Designing a small helical binder against the archaeal protein DRN89_00065

The target is the UPF0179 protein DRN89_00065 from Archaea, and the sequence used here may be only one domain of it. UPF labels mark protein families whose function is not yet characterized. The binder is a minibinder of 75 residues. Everything below, structures and changes in binding alike, is computed rather than measured: each variant is judged by how well a structure prediction model rates its interface with the target.

Target sequence: MSEKKITTFVGEAQAIEGLTFVFVGKTTECDECKLKPVCIDNLEKGRVYRVVSVKDKVHSCPIHKDHVRLVEVEIAPIDVLIDPNLAYEGAIITFTPLLCHEERCKYYRYCHPPGLNPGEKCRIIKVKKKVQCPIDGVLMKATVIPQL

Starting binder sequence: NELKKVYRHIKFLTDLYNNPYMPEDELAKKMKKRLRKQIRKILKYVKENGLEEKLKEIPEYKEAYEIAKEILKRQ

The predicted pose of the binder on its target:
């Protein structure tokens, strides 16, 4: 089942079908913009979205000098490391990574992924491969979708 | 304020270009190509409208401006 489609505005650089992006939130100029409810307030800061359609409608923006463009997005799948014992396609799990602070680890972003917080539920859509974590032992790389 | 709006636009483009969570796929490359075009346009606007020295007077604005110039050099 596909995720909920959300209509929003993005800059022209991001108006590409299939593109994923992290929503970083607003600036103070956005607080008085009449598009705020459909540009900013309909997205969650830190969540990863994928552009599913690009529309013709454009609008002026206090930040973008040219314009923003109407698109539809959905919450994007995210690659993470999970417990191999939980790694079954279709399963809904709670994301519970080891929160180590080793930023130089090549797997850091799979334990600290954009778009998914510890304690949140997600559905496993693809199981990829086992990796060896020097601290936490064998983990499984998987693609998940947050279940919000 | 024109200067602040220009700064905000530069900052947005450069942060998006340098986003460490951006995947290395063909769509991300297409986005980065569009971002470089937009950065080139706004830097040209800055020079043609005499805003370069004004941007350099404010440290935060200067930093964003220099990052934008470095992105264009890396081609």
């Amino acid at each position: 089942m596909s995720e909920k489609k959300i209509t929003t505005f993005v800059g022209e650089a991001q108006a590409i079908e299939g593109l994923t992006f992290v929503f970083v939130g607003k600036t103070t100029e956005c607080d008085e913009c009449k598009l705020k409810p459909v540009c900013i307030d309909n997205l969650e800061k830190g969540r990863v979205y994928r552009v599913v359609s690009v529309k013709d409608k454009v609008h002026s923006c206090p930040i973008h000098k040219d314009h923003v463009r109407l698109v539809e997005v959905e919450i994007a799948p995210i690659d993470v490391l999970i417990d191999p014992n939980l790694a079954y396609e279709g399963a809904i799990i709670t994301f519970t990574p080891l929160l180590c602070h080793e930023e130089r680890c090549k797997y850091y972003r799979y334990c600290h992924p954009p778009g998914l917080n510890p304690g949140e539920k997600c559905r496993i859509i693809k199981v990829k491969k086992k990796v060896q974590c020097p601290i936490d032992g064998v983990l499984m790389k998987a693609t998940v979708i947050p279940q919000l | 304020n024109e200067l602040k709006k220009v700064y905000r636009h530069i900052k947005f483009l450069t942060d998006l270009y340098n986003n460490p969570y951006m995947p290395e796929d063909e769509l991300a490359k297409k986005m980065k190509k569009r971002l470089r075009k937009q950065i080139r346009k706004i830097l040209k606007y800055v020079k043609e409208n005499g805003l370069e020295e004004k941007l350099k007077e404010i440290p935060e604005y200067k930093e964003a401006y220099e990052i934008a110039k470095e992105i264009l050099k890396r081609q």

The site on the target is a mixed surface. One part is a run of loop, helix and strand from G11 to V22, with small or greasy residues (A13, I16, L19) beside polar ones (E12, Q14). Next to it lies the loop P62 to D66, which carries I63, H64 and the charged pair K65 and D66. T27, T28 and the acidic E29 form one edge, and R109 and P114, with V48 near them, form another.

The binder meets this surface with two helices and the loop between them. In the starting model, helix 1 places K4 and R8 by the target's E29, H9 and F12 by H64, and L16 by Q14. In the connecting loop, Y21 lies against P114. Helix 2 sets L27, M31, R34 and L35 over the stretch from E12 to L19, with Y45 near K65.

The first mutant carries two edits in helix 1, K to L at position 5 and F to W at position 12. If the binder undergoes both, its complex with the target is predicted to form about as readily, so the parent sequence stays as it was. K5 rests against the target's P62, while L5 shifts to E29. W12 keeps the contact F12 has with H64 and adds Q14. Elsewhere, the binder's K4 loses its salt bridge with E29. The wider aromatic contact and the lost charge pairing may offset each other, but the two edits are not separated here.

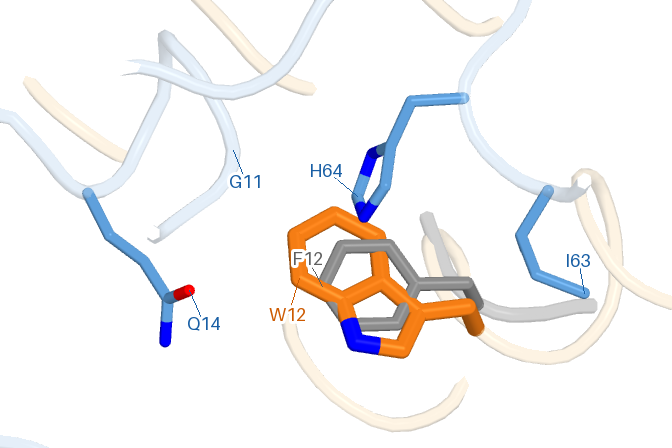
Close-up of F to W at position 12, with the old side chain in gray, the new one in orange and the target's G11, Q14, I63 and H64 in blue. Here and below, any dashes link polar atoms that lie close in one sampled model; the description keeps to bonds found in a majority of the models.

The next mutant has a single edit, H to Y at position 9, in the middle of helix 1. Its predicted annotation is affinity-enhancing, and by a large margin, so Y9 joins the parent sequence. H9 touches the target's H64 and K65 and its side chain hydrogen-bonds to the backbone of K65. Y9 gives up that bond but lies against I63, H64 and K65 together. The binder also loses the K4 salt bridge with E29 and a contact between M31 and Q14. A likely reason for the gain is the larger aromatic ring, which covers more of this loop.

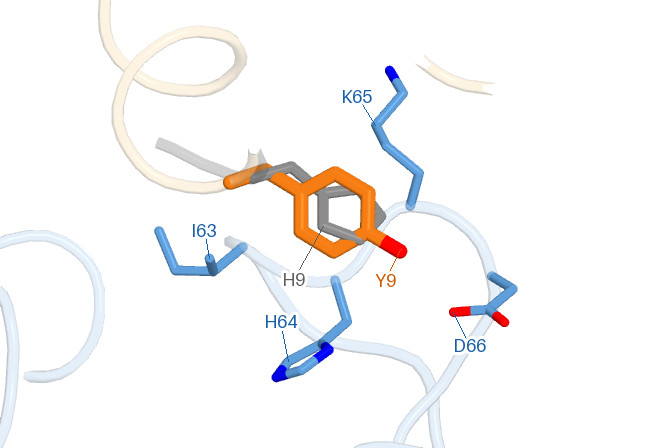
Close-up of H to Y at position 9, with the target's I63, H64, K65 and D66.

Three edits come together in the following mutant: F to Y at position 12 in helix 1, and L to V at position 27 and Q to R at position 38 in helix 2. Judged against the parent sequence, they confer no real change in predicted binding, and none is kept. Y12 still lies against H64, and now also contacts and hydrogen-bonds to the target's Q14. V27 holds the contacts L27 has with G18 and L19 and adds I16. R38 replaces a hydrogen bond to D66 with a salt bridge and also reaches E12. On paper these are all gains, so the contacts do not explain the flat result.

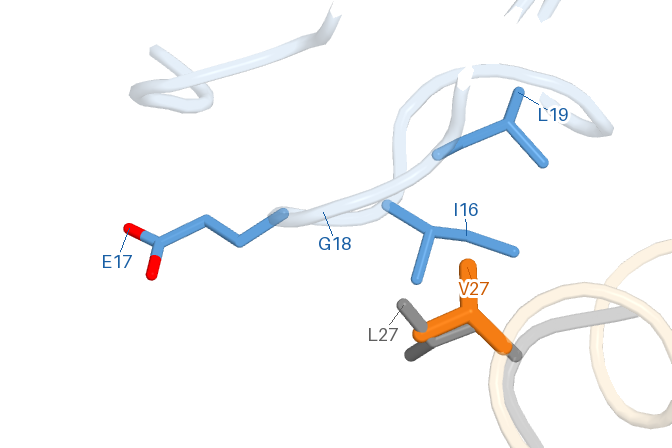
Close-up of L to V at position 27, with the target's I16, E17, G18 and L19.

Now M becomes N at position 31, on the face of helix 2 that looks onto the target. This mutant is set against the parent sequence, and its predicted binding is found to be far inferior; the edit is dropped. M31 rests on the target's A13 and L19. With N31 the model no longer settles on a trustworthy arrangement, so there are no new contacts to read. Asparagine is polar and shorter, which probably suits this nonpolar patch badly.

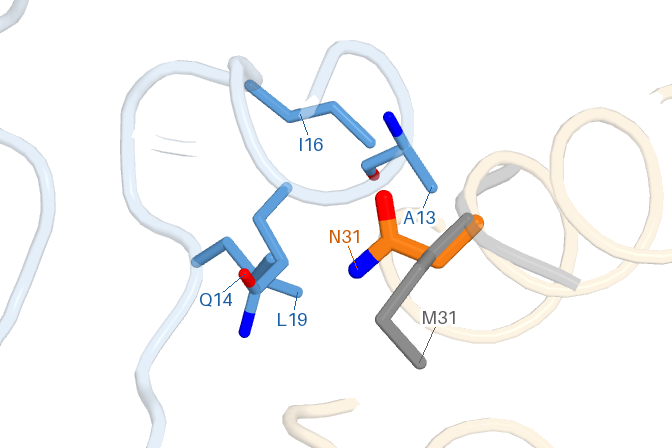
Close-up of M to N at position 31, the mutant laid onto the earlier design's pose, with the target's A13, Q14, I16 and L19.

The next mutant pairs Y to E at position 21, in the connecting loop, with I to F at position 42 in helix 2. Relative to the parent sequence, the two edits make the binder a much poorer predicted binder of the target, and neither is carried forward. Yet E21 still lies against P114, as Y21 does, and its backbone gains a hydrogen bond to R109. F42 keeps the contact I42 has with K65. The listed contacts therefore do not account for the drop, and it cannot be assigned to one edit.

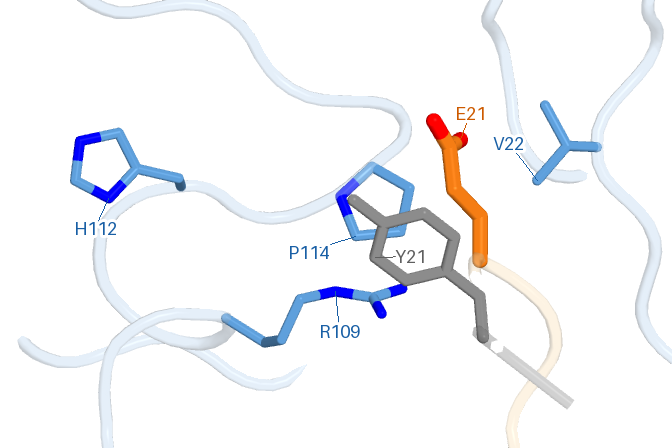
Close-up of Y to E at position 21, with the target's V22, R109, H112 and P114.

At position 34, near the middle of helix 2, R is changed to V. The edit is predicted to weaken binding severely, and the parent sequence keeps its arginine. The side chain of R34 hydrogen-bonds to the target's backbone at E12 and A15 while lying against A13 and I16. The model with V34 is too uncertain to show where the new side chain goes. Valine's side chain cannot form hydrogen bonds, which is a plausible reason for the loss.

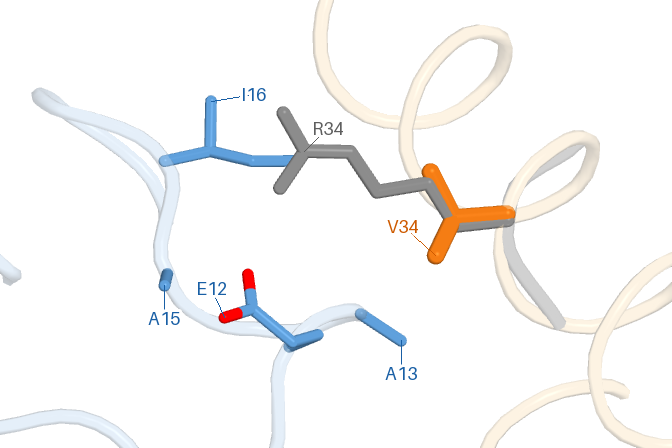
Close-up of R to V at position 34, the mutant laid onto the earlier design's pose, with the target's E12, A13, A15 and I16.

Position 8 in helix 1 faces the target's E29, and here R is replaced by M. If the binder undergoes this edit, its complex with the target is expected to form less readily, so R8 stays. R8 touches T27, E29 and I63 and makes a salt bridge with E29. M8 keeps T27 and E29 but loses I63 and the salt bridge. Methionine has no charge to offer the acidic E29, which probably explains the decline.

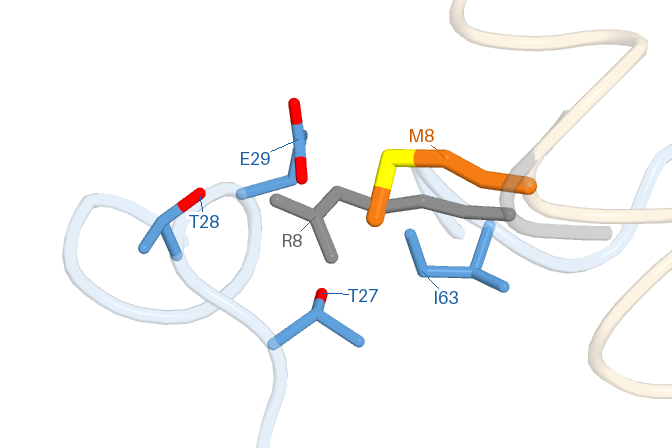
Close-up of R to M at position 8, with the target's T27, T28, E29 and I63.

In the connecting loop, M gives way to N at position 22. The predicted annotation for this edit is affinity-enhancing, and N22 enters the parent sequence. The direct change is small: M22 only grazes the target's T20, and N22 grazes T20 and R109. More happens next door, where the binder's Y21 picks up T20 and F21 and its backbone forms a hydrogen bond to R109. The polar side chain may simply be better suited to this polar spot, though the benefit may equally come through Y21.

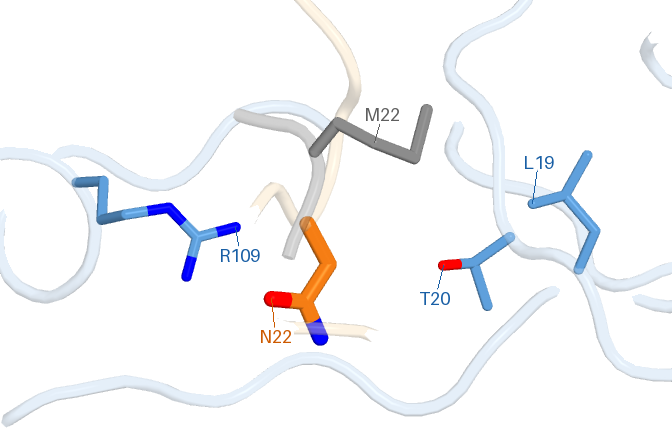
Close-up of M to N at position 22, with the target's L19, T20 and R109.

Back in helix 2, Q is swapped for T at position 38. Judged against the parent sequence, the edit confers diminished predicted binding and is set aside. Q38 hydrogen-bonds to the target's D66, whereas T38 has no lasting contact with the target. The binder's R8 does gain a hydrogen bond to T28, but this does not make up the difference. Threonine is shorter, and probably cannot reach D66.

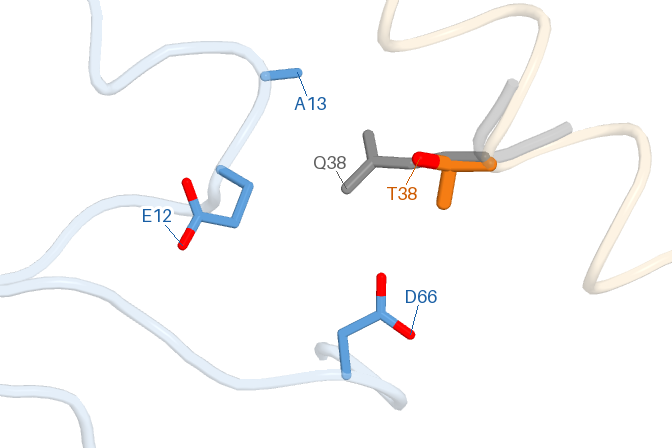
Close-up of Q to T at position 38, with the target's E12, A13 and D66.

Two edits seen earlier return without the change at position 27: F to Y at position 12 and Q to R at position 38. The mutant is set against the parent sequence, and its predicted binding is found to be superior, so both edits are kept. Y12 lies against H64 and Q14 and hydrogen-bonds to Q14. R38 contacts E12 and forms a salt bridge with D66, a natural match of opposite charges. When L27 was also changed to V, the same pair brought no gain. That hints that V27 carries a cost, but the parent sequence then lacked N22, so the comparison is not clean.

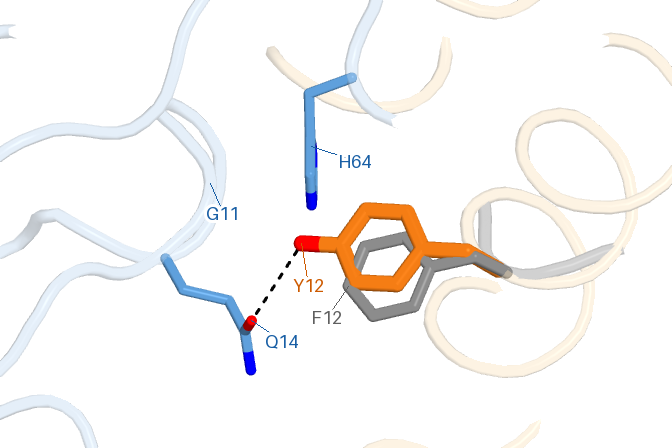
Close-up of F to Y at position 12, with the target's G11, Q14 and H64.

A triple mutant follows: E to K at position 2 in helix 1, D to E at position 25 in the loop, and R to M at position 38 in helix 2. Relative to the parent sequence, these make the binder a poorer predicted binder of the target, and all three are dropped. Position 2 has no lasting contact before or after. D25 lightly touches G18 and T20, and E25 does not. M38 leaves E12 and D66 for A13. Elsewhere Y21 gains a hydrogen bond to T20 and P23 reaches L19, while R8 loses I63, L27 loses I16 and the backbone of Y21 loses its bond to R109. The missing positive charge opposite D66 is a likely contributor, though the edits are not separated.

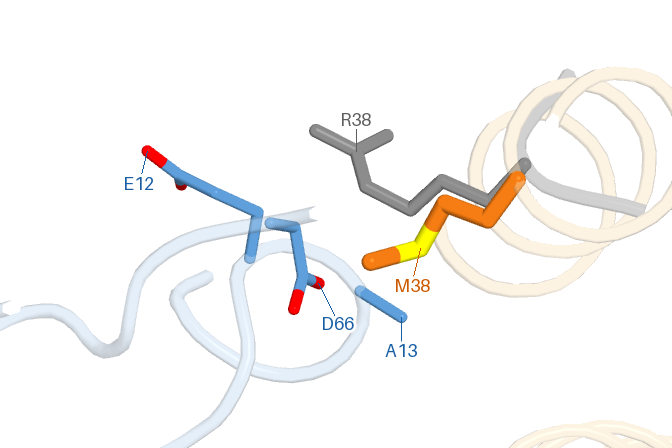
Close-up of R to M at position 38, with the target's E12, A13 and D66.

At position 5 in helix 1, K is turned into E. The edit is predicted to weaken binding, and K5 stays in the parent sequence. K5 rests against the target's E29, but E5 makes no lasting contact. Both R8 and Y9 also lose their contact with I63. Two negative charges repel each other, so an acid facing E29 is probably at fault.

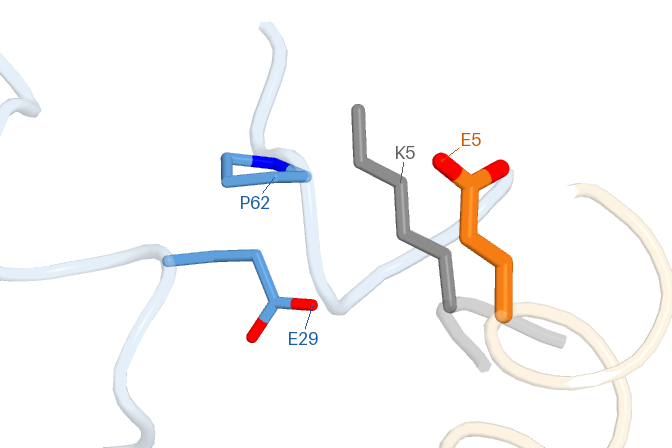
Close-up of K to E at position 5, with the target's E29 and P62.

The next mutant combines Y to W at position 12 in helix 1 with I to K at position 42 in helix 2. If the binder undergoes both, its complex with the target is predicted to form far less readily, and the parent sequence is unchanged. W12 keeps H64 but loses Q14, both the contact and the hydrogen bond. K42 loses the contact I42 has with the target's K65. R8 gains T28 and L16 gains V24, while R8 loses I63 and Y21 loses F21 and V22. Like charges at K42 and K65 may be part of the problem, but the share of each edit is unknown.

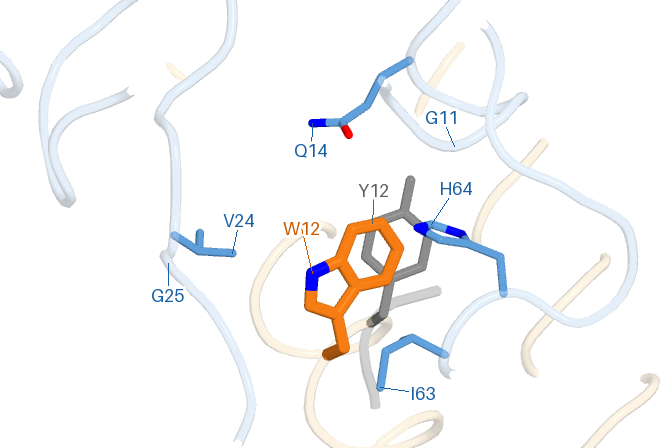
Close-up of Y to W at position 12, with the target's G11, Q14, V24, G25, I63 and H64.

Toward the end of helix 2's contact with the target, Y is replaced by F at position 45. The predicted annotation is affinity-neutral, and the parent sequence keeps Y45 for now. Y45 both touches K65 and hydrogen-bonds to it; F45 keeps only the touch. The aromatic ring, which both residues share, seems to be enough here.

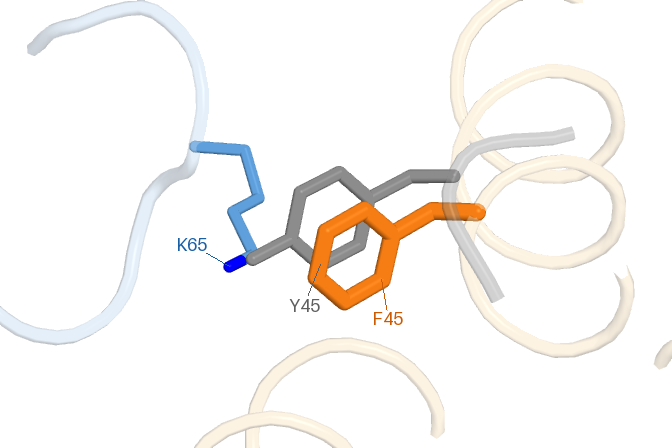
Close-up of Y to F at position 45, with the target's K65.

Position 34 is tried again, this time with R to L. Judged against the parent sequence, the edit confers diminished predicted binding, and R34 remains. L34 still lies against the target's A13, but it loses I16 and the hydrogen bonds to the backbone of E12 and A15. As with valine, the side chain is greasy and cannot form hydrogen bonds, which fits the decline.

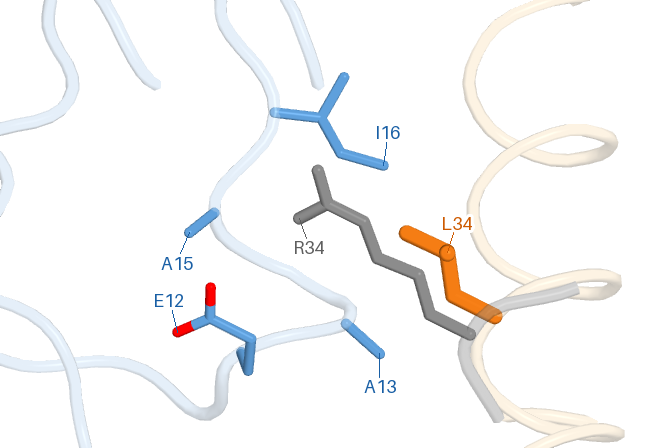
Close-up of R to L at position 34, with the target's E12, A13, A15 and I16.

Two tyrosines change at once in the next mutant: Y to R at position 9 in helix 1 and Y to V at position 21 in the loop. It is set against the parent sequence, and its predicted binding is found to be far inferior; both tyrosines stay. The side chain of R9 hydrogen-bonds to the backbone of P62 and I63 and still touches I63 and K65, but it leaves H64 and brings a positive charge close to K65. V21 keeps T20, F21 and V48 but loses V22, P114 and the backbone hydrogen bond to R109. Y12 gains I63, while R8 loses I63, R38 loses E12 and I42 loses K65. The loss of two aromatic rings probably matters, though which one costs more is not shown.

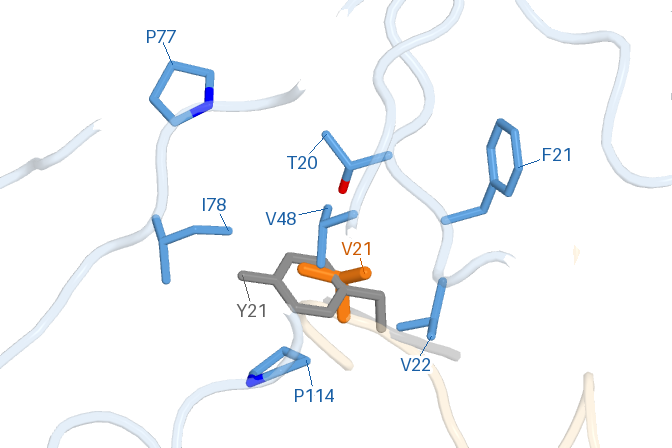
Close-up of Y to V at position 21, with the target's T20, F21, V22, V48, P77, I78 and P114.

At position 8, R is now changed to H. Relative to the parent sequence, the edit makes the binder an equivalent predicted binder of the target, and R8 is retained at this point. H8 stays against T27 and hydrogen-bonds to E29, in place of the salt bridge, and gives up I63. The binder's K4 comes into contact with E29 and hydrogen-bonds to T28. Unlike methionine, histidine still offers E29 a polar partner, which may be why nothing is lost.

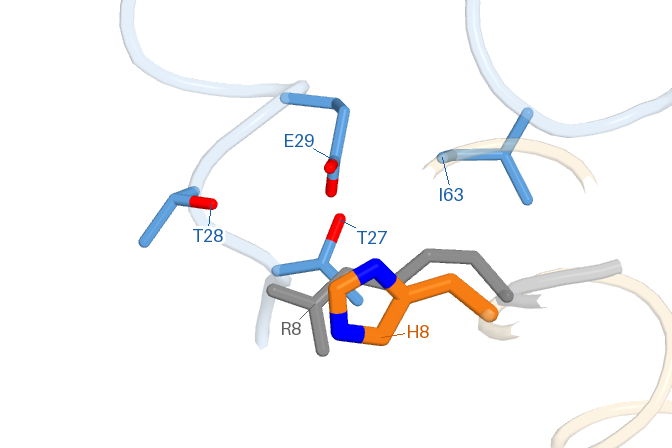
Close-up of R to H at position 8, with the target's T27, T28, E29 and I63.

The following mutant joins K to L at position 4, R to H at position 8 and Y to F at position 45. Together the three edits are predicted to improve binding, and all enter the parent sequence. L4 grazes T28 and E29 much as K4 does. H8 lies against T27 and E29 and hydrogen-bonds to E29, and F45 stays on K65 without the hydrogen bond. On this same parent sequence, the edits at positions 8 and 45 each made no difference alone. The gain may therefore come from L4 or from the combination; L4 is not tested alone, and the contacts do not settle it.

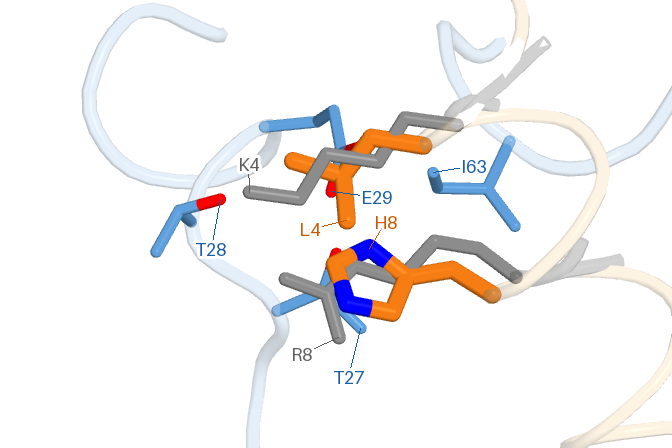
Close-up of R to H at position 8 and K to L at position 4, with the target's T27, T28, E29 and I63.

Next come H to L at position 8 and M to L at position 31. If the binder undergoes both, its complex with the target is predicted to form far less readily, and neither edit is kept. L8 lies against T27, E29 and I63, and L31 against A13, Q14 and L19, so both touch more of the target than before. L4 also gains E29 and R38 gains A13. Against that, H8's hydrogen bond to E29 is gone, K5 loses E29, and Y21 loses T20 and its backbone bond to R109. Leucine gives E29 no polar partner, a plausible part of the cost, but the effect of L31 cannot be separated.

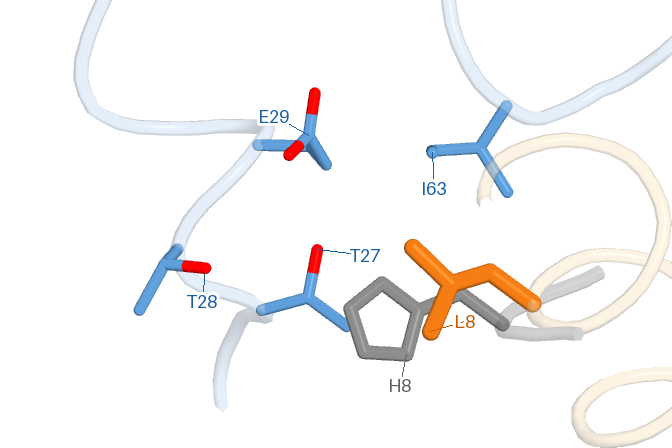
Close-up of H to L at position 8, with the target's T27, T28, E29 and I63.

The best design overall is therefore the parent sequence that entered this last comparison. It differs from the start by L4, H8, Y9, Y12, N22, R38 and F45, and is predicted to bind far better than the starting design. Its modelled interface is confident, and now includes a salt bridge between the binder's E2 and the target's K65.

Final binder sequence: NELLKVYHYIKYLTDLYNNPYNPEDELAKKMKKRLRKRIRKILKFVKENGLEEKLKEIPEYKEAYEIAKEILKRQ

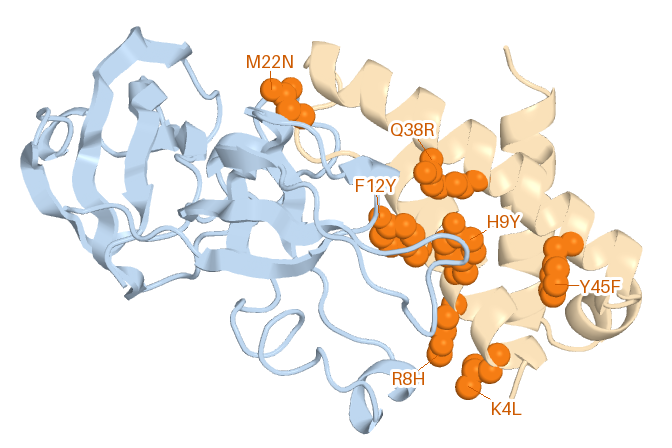
The whole final complex, with the target in pale blue, the binder in pale orange and the side chains that differ from the start as orange spheres.

What this target wants, as far as the predictions go, is a different kind of side chain at each part of its surface. Over the loop from I63 to K65, they favor an aromatic residue at position 9: tyrosine brings the clearest single gain. Tyrosine at position 12 goes with a gain when paired with R38, and it reaches both Q14 and H64. At position 45, tyrosine and phenylalanine appear interchangeable.

Helix 2 needs both a greasy and a polar contact. Methionine at position 31 suits A13 and L19, and asparagine there is heavily penalized. Arginine at position 34 looks hard to replace, since both valine and leucine lose its hydrogen bonds to the target's backbone. At position 38, a side chain long enough to reach D66 is favored, and arginine adds the matching charge.

By E29, position 8 should keep a polar partner, arginine or histidine, rather than methionine or, with less certainty, leucine. Position 5 should not be acidic. In the loop, asparagine at position 22 is favored, and tyrosine at position 21 is worth keeping, although both of its replacements were tried alongside other edits.

The predictions advise against acids facing E29 and greasy side chains where the target offers hydrogen bonds. Extra positive charge beside K65 also looks unwise, though it was tried only in combination with other edits. Finally, more contacts do not always mean a better predicted binder, so a longer contact list is a reason to test an edit, not to trust it.